# Fitting a nanobody to a Burkholderia secretion protein

How does a binder cover a greasy patch while also satisfying the charges and backbone groups around it? That is the problem posed by this site on a Burkholderia secretion protein, where hydrophobic side chains from strands and helices lie beside histidine, arginine and glutamate.

Target sequence: MEFAHAGTRLFVEVADGRLTLSLASAVDAARRRDALMRVIARCDPLRMQGLVLRAFAAGSQLVVSCAFPRDTSVDDWLAGHRTMRRLLDAHAGDAA

Starting nanobody: QVQLQESGGGLVQAGSSLRLACAATGSLFIFADMGWYRQAPGKQRGMVAIIDDFGDIDYADSVKGRFTISRDNAKNTVYLQMNSLKPEDTATYYCHARLNVLYRGKPGSVEYWGQGTQVTVSS

In silico complex, binder last:
């Protein structure tokens, strides 16, 4: 049996020595635009201590993505991952 | 990239405990779904326990209450604590990692397997 994470999947990309993390969560078409706008409002770079978060829709998925600088520590990767999950979980659903 | 090496197997009597360890290489281990699978001779490889990148765990029914999976990201290691071992737990135990990836914007996954460690439980 393959384990399925409840509603949110993490994707990893490494290019030119840089890590990009992307979290994708399915959101109903009726709620997708409003959920996206809520998430985008929280992606202010000034709030994110220099981390660049992008939010967008891809098909039925709401995606939050972060490309980390080359010298990012493992601890900062973990902190970024946790921040991205909280953002997506808090604002992609019905709660606002 | 993730490379996996299991350890901790052996021959034990029924009722005994063993702790398997799976040492992973690569900094991306922390983002992988990690698991243990087992295969007895003549049988297909079956899931024993899975722990995902967020810490959520799933067990096969046959091992619930007896086996515990855990991960230590600081040591790049996944453990399987096996208590109250039975002869039917005899198998080769394999560490498994699955990493969801994007390549040129396309989703995919990469799976990694260890070489296996033998667990033999005599009655």
């Amino acid at each position: 049996m393959e384990f399925a994470h409840a509603g949110t999947r993490l994707f990893v990309e490494v290019a030119d020595g840089r890590l990009t993390l992307s979290l994708a969560s399915a959101v109903d078409a009726a709620r997708r635009r409003d959920a996206l706008m809520r998430v985008i409002a929280r992606c202010d770079p000034l709030r994110m201590q220099g981390l660049v978060l992008r939010a967008f829709a891809a098909g039925s998925q709401l995606v939050v993505s972060c490309a980390f600088p080359r010298d990012t520590s493992v601890d900062d990767w973990l902190a970024g991952h946790r921040t991205m999950r909280r953002l997506l979980d808090a604002h992609a659903g019905d709660a606002a | 990239q993730v490379q996996l090496q299991e350890s901790g197997g052996g021959l034990v009597q029924a009722g005994s405990s063993l702790r398997l360890a799976c040492a992973a290489t690569g900094s991306l281990f922390i983002f992988a779904d990690m698991g243990w699978y087992r295969q007895a001779p003549g049988k297909q490889r079956g899931m024993v326990a899975i722990i995902d990148d967020f810490g959520d765990i799933d067990y096969a029914d046959s091992v619930k209450g007896r086996f515990t999976i855990s991960r230590d990201n600081a040591k790049n290691t996944v453990y399987l604590q096996m208590n109250s071992l039975k002869p039917e737990d005899t198998a080769t135990y394999y560490c498994h990692a699955r990493l969801n990836v994007l390549y040129r914007g396309k989703p995919g996954s990469v799976e990694y397997w260890g070489q296996g460690t033998q667990v033999t439980v005599s009655s």

Nothing here has been assayed: the structures and all effects on binding are model predictions. Residues are numbered sequentially along each chain, not by an antibody scheme.

All three binding loops of the starting nanobody reach the site. In CDR1, F31 sits among target L10, V12, L19, L21, W77 and H81. CDR2 meets target F3, H5, H81 and R85, while CDR3 runs along the target strand from F11 to E13. Each trial mutates the current lead, initially this starting design, and is compared with it.

## 1. What does S27L + F31L do?

The variant ranks far worse. In the current lead, binder S27 only grazes target V74 and W77, while binder F31 fills a pocket between strands and helix. Leucine may fill that space less well than a broad ring, but the variant cannot be placed reliably, so its contacts are unknown.

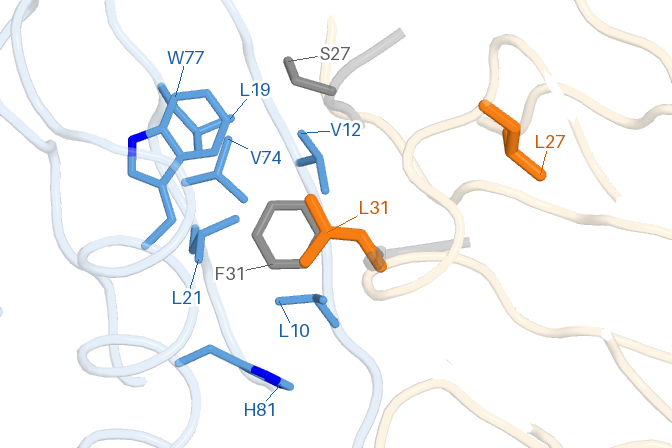
F31L and S27L near target L10, V12, V74 and W77, with old side chains in gray, new ones in orange and target residues in blue. In every panel, a dashed line is a polar contact in that particular model; the text follows the consensus of the predictions, so the two can differ.

## 2. How does F31V + D53E + L102K fare?

It is predicted to bind far worse, and again its position is uncertain. Valine shrinks the pocket residue, glutamate lengthens the acid paired with target R85, and lysine puts a charge where leucine lay against target F11 and E13. Any of these could contribute.

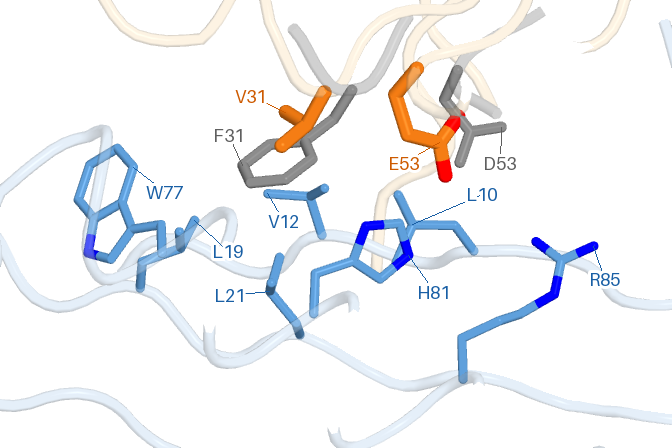
F31V and D53E with target L10, V12, W77, H81 and R85.

## 3. What comes of D52N + N100L?

The modelled interaction gets stronger, and this becomes the current lead. Binder N52 stays against target F3 but loses the aspartate's hydrogen bond to target H5. Binder L100 keeps the backbone hydrogen bond to target V12 and the contact with F11, and now also reaches R9. Leucine plausibly suits that aromatic ring and the arginine's hydrocarbon stem, though the mutations are not tested separately.

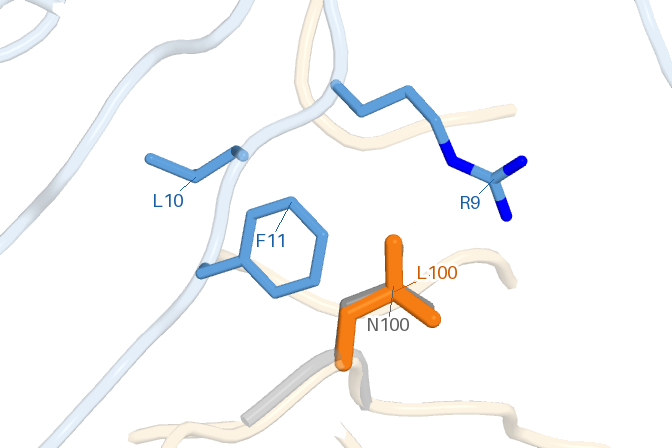
N100L beside target R9, L10 and F11.

## 4. How does D53S + D56E + L102I compare?

It ranks about the same and is not kept. Shortening binder D53 gives up its salt bridge to target R85 and hydrogen bond to H81. Binder E56 adds hydrogen bonds to target H5 and the A4 backbone, perhaps compensating. Binder I102 makes the same contacts as leucine.

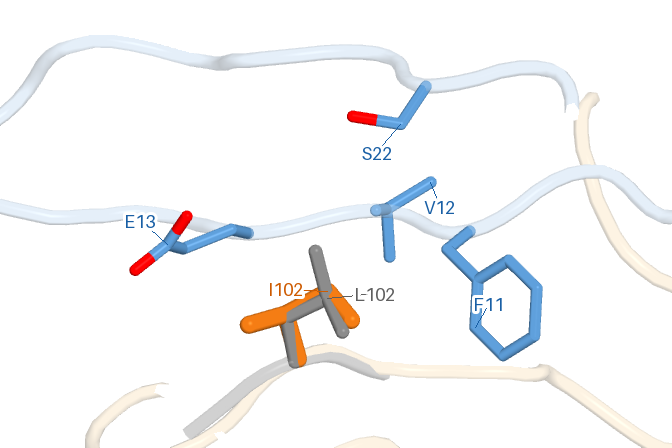
L102I beside target F11, V12 and E13.

## 5. What happens with D53S + L102I + V110I?

This design is predicted to bind better and becomes the current lead. Binder S53 hydrogen-bonds to target H81, binder D56 takes over the salt bridge to target R85, and binder F54 gains contact with target L10. Binder I102 preserves the strand contacts, while position 110 makes no lasting contact before or after.

A smaller residue at 53 may let CDR2 settle differently. Trial 4 also contains D53S + L102I, however, so the gain seems to depend on keeping D56, adding I110, or both.

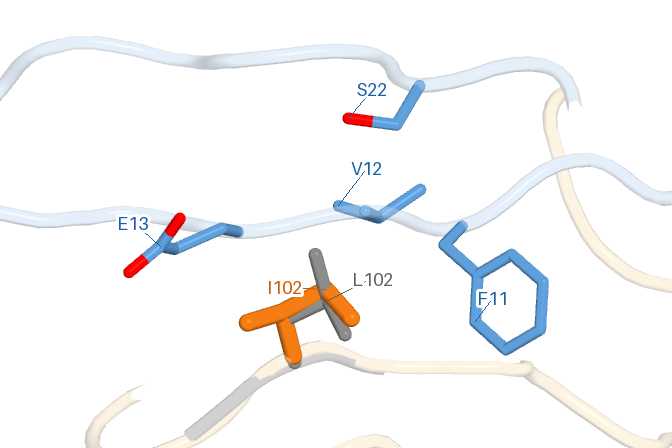
L102I with target F11, V12, E13 and S22.

## 6. What does M34V + D56E do?

Predicted binding is essentially unchanged, so the current lead stays. Binder position 34 has no stable target contact in either form. Binder E56 trades the salt bridge with target R85 for contact with F3. Elsewhere, binder F54 reaches target T8 and R9 while binder L28 and S53 lose contacts, changes that may roughly cancel.

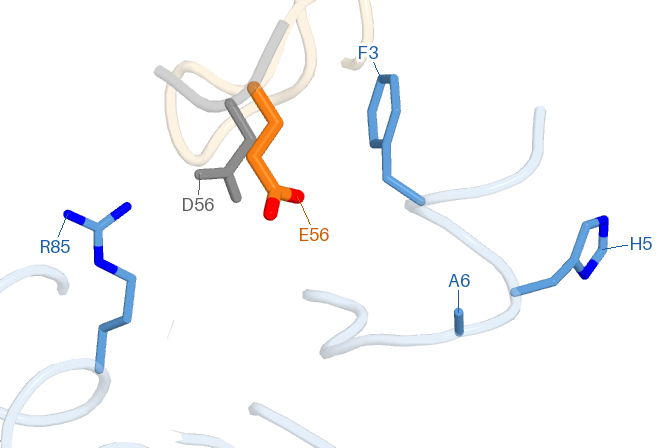
D56E with target F3, H5, A6 and R85.

## 7. Where does D33T + M34V + I57T land?

It ranks about level with the current lead and is set aside. Binder T33 only brushes target F3, where aspartate rested against it, and binder positions 34 and 57 make little or no contact. Binder N73 gains target L78, while binder L28 and F54 lose target V12 and L10, respectively.

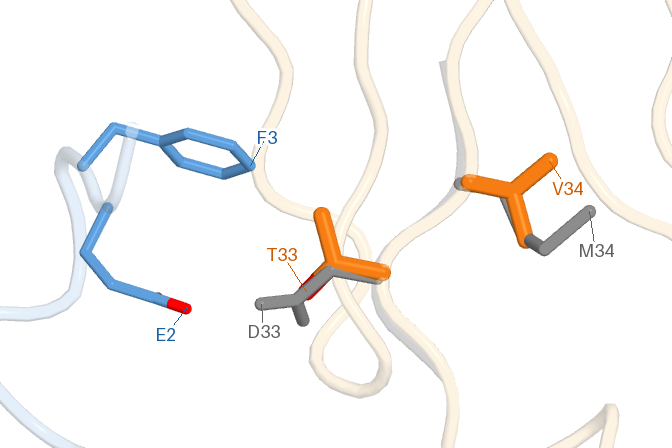
D33T and M34V with target E2 and F3.

## 8. What is the effect of D33T + D56E?

The modelled interaction holds about steady, and neither mutation is kept. Binder T33 again eases away from target F3. Binder E56 leaves target R85 and hydrogen-bonds to the side chain and backbone of target H5. Together with trial 6, this suggests that other contacts can stand in for the salt bridge.

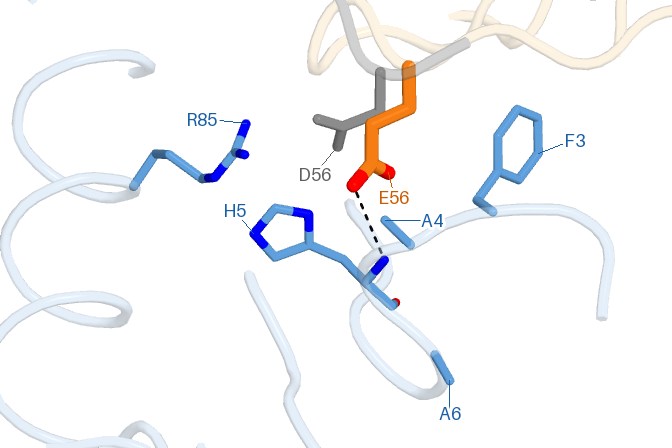
D56E with target F3, A4, H5 and R85.

## 9. How does S53K + D58A + P107T fare?

The combination is expected to hurt and is dropped. Binder K53 lies against target L10 instead of hydrogen-bonding to H81, and binder D56 loses its salt bridge. A positive charge near target R85 may be unwelcome. The other changes look milder: binder A58 contacts target F3, and binder T107 still meets target F11.

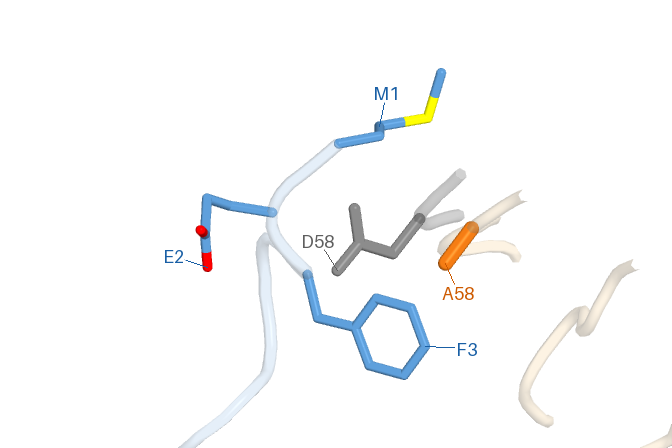
D58A beside target M1, E2 and F3.

## 10. What comes of D33G + I50S + F54I?

The modelled interaction gets much weaker. Binder F54 spans target L10, L23, H81 and R85, but isoleucine reaches neither leucine. Target F3 still meets binder S50 but loses binder positions 33 and 52. Thinner coverage of both hydrophobic areas may explain the size of the drop.

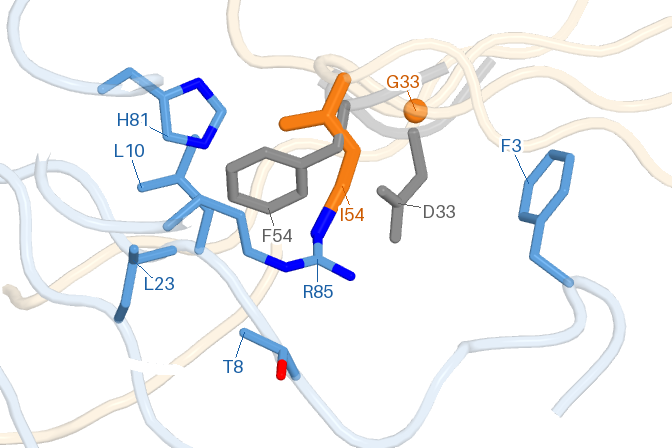
F54I and D33G with target F3, L10, L23, H81 and R85.

## 11. How does F54L + P107G compare?

It ranks worse. Binder L54 loses target L10 and L23, although it gains target T8 and a hydrogen bond from its own backbone to target R85. Glycine at binder position 107 removes proline's contact with target F11 and probably makes the loop more flexible. Either lost ring could matter.

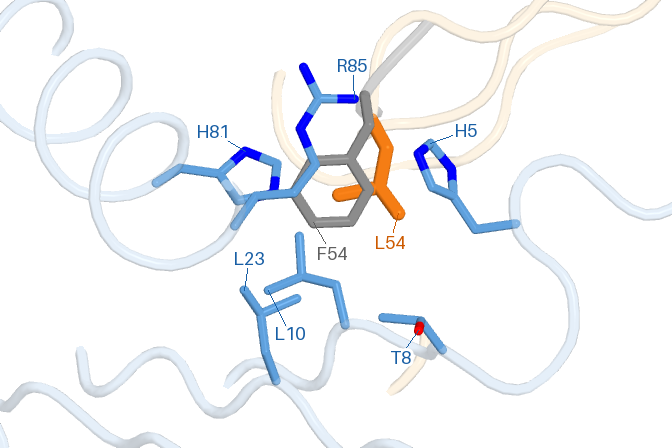
F54L among target T8, L10, L23, H81 and R85.

## 12. What happens with F31L + N52Q + F54Y?

The nanobody is predicted to bind far worse. Binder L31 retains target L10, V12 and L21 but no longer reaches L19, W77 or H81, suggesting an underfilled pocket. Binder Q52 leaves target F3, and binder Y54 exchanges target L10 and L23 for L78. With all three positions disturbed, the cost cannot be assigned to one.

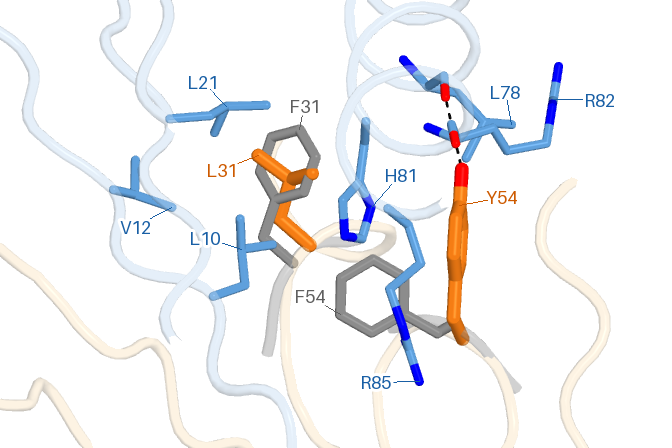
F31L and F54Y with target L10, V12, L21, L78, H81 and R85.

## 13. What does I51E + L100M + I102H do?

This set ranks far worse. Binder M100 and H102 keep their predecessors' strand contacts, which therefore do not explain the result. Binder I51 hardly meets the target, so a charge there may instead unsettle the nanobody itself. The nearby links from binder S53 and D56 to target H81 and R85 both disappear.

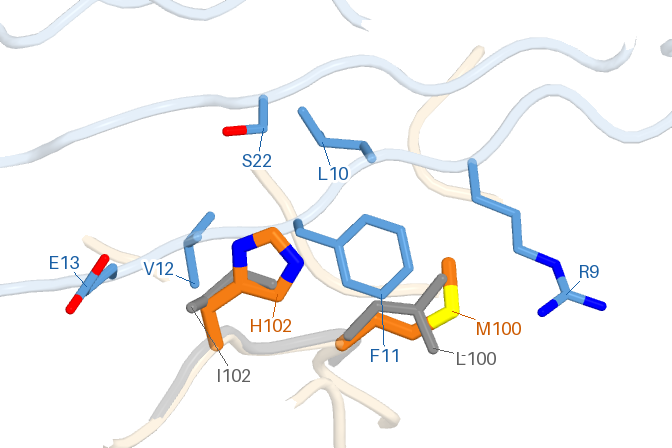
L100M and I102H along target R9, F11, V12 and E13.

## 14. Where does F31I + D56H + L99R land?

It is expected to hurt a great deal, and no dependable binding arrangement emerges. The mutations remove the binder's pocket-filling ring, take away the acid paired with target R85 and introduce a charge near target V12. Each is a plausible cost, but there are no reliable new contacts to inspect.

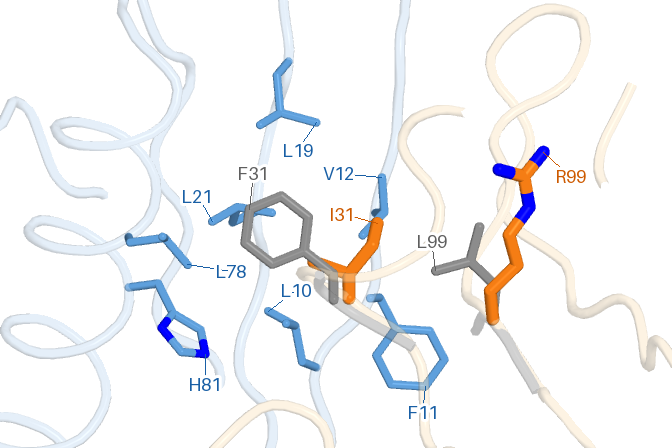
F31I and L99R laid onto the earlier design's pose, with target L10, F11, V12, L21 and H81.

## 15. What is the effect of L100Y + I102H?

The modelled interaction gets weaker. Binder Y100 still meets target R9 and F11, binder H102 still meets target F11 and E13, and both keep their backbone hydrogen bonds to target V12. The contacts offer no explanation, though aliphatic side chains may fit this surface better than rings bearing polar groups.

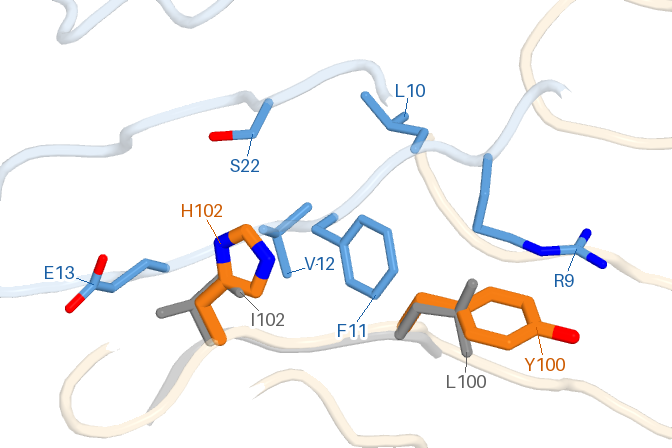
L100Y and I102H beside target R9, F11, V12 and E13.

## 16. How does D33E + S53R fare?

The pair is predicted to bind much worse. Binder E33 only skims target F3, binder R53 lacks serine's hydrogen bond to target H81, and binder D56 loses its salt bridge. As with lysine in trial 9, a long, positive side chain near target R85 may be a poor match.

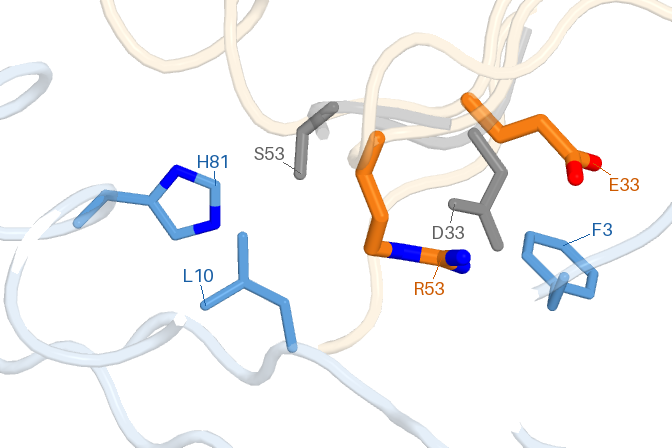
S53R and D33E with target F3, L10 and H81.

## 17. What comes of F31L + D56N?

It ranks far worse. Binder L31 holds only target L10 and V12, losing the rest of the pocket, and the neutral binder N56 cannot form a salt bridge with target R85. Since trials 6 and 8 tolerate losing that bridge, the missing ring is the likelier cause, although those variants keep an acid at 56.

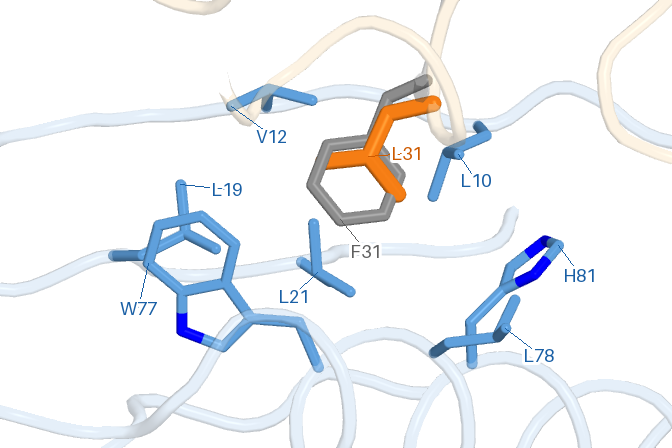
F31L among target L10, V12, L19, L21, W77 and H81.

## What this target wants from a binder

The best design overall comes from trial 5 and carries D52N + D53S + N100L + L102I + V110I. It is predicted to bind better than the start, and its interface is modelled with moderate confidence.

Final sequence: QVQLQESGGGLVQAGSSLRLACAATGSLFIFADMGWYRQAPGKQRGMVAIINSFGDIDYADSVKGRFTISRDNAKNTVYLQMNSLKPEDTATYYCHARLLVIYRGKPGSIEYWGQGTQVTVSS

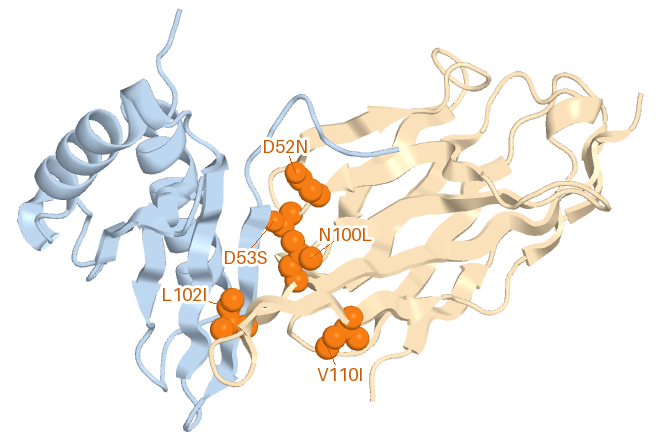
The whole final complex, with the target in pale blue, the binder in pale orange and side chains that differ from the start as orange spheres.

Every trial combines mutations, so preferences at single positions are inferences. Most consistently, the predictions favor phenylalanine at binder position 31, in the pocket formed by target L10, V12, L19, L21, W77 and H81. Every variant with leucine, isoleucine or valine there ranks far worse. They also favor phenylalanine over leucine, isoleucine or tyrosine at binder position 54, where it covers target L10 and L23.

Along the target strand, the predictions favor aliphatic residues, binder L100 and I102, with backbone hydrogen bonds to target V12, and binder P107 against target F11. Near target H81 and R85, they favor a small hydrogen-bonding residue at binder position 53 and an acid at 56, where glutamate is tolerated as well as aspartate. Binder I50 and N52 help keep target F3 covered.

The predictions argue against giving up either phenylalanine, stripping side chains from around target F3, or placing lysine or arginine at binder position 53. Histidine at binder position 102, tyrosine at 100 and a charge at 51 also appear only in variants that rank worse.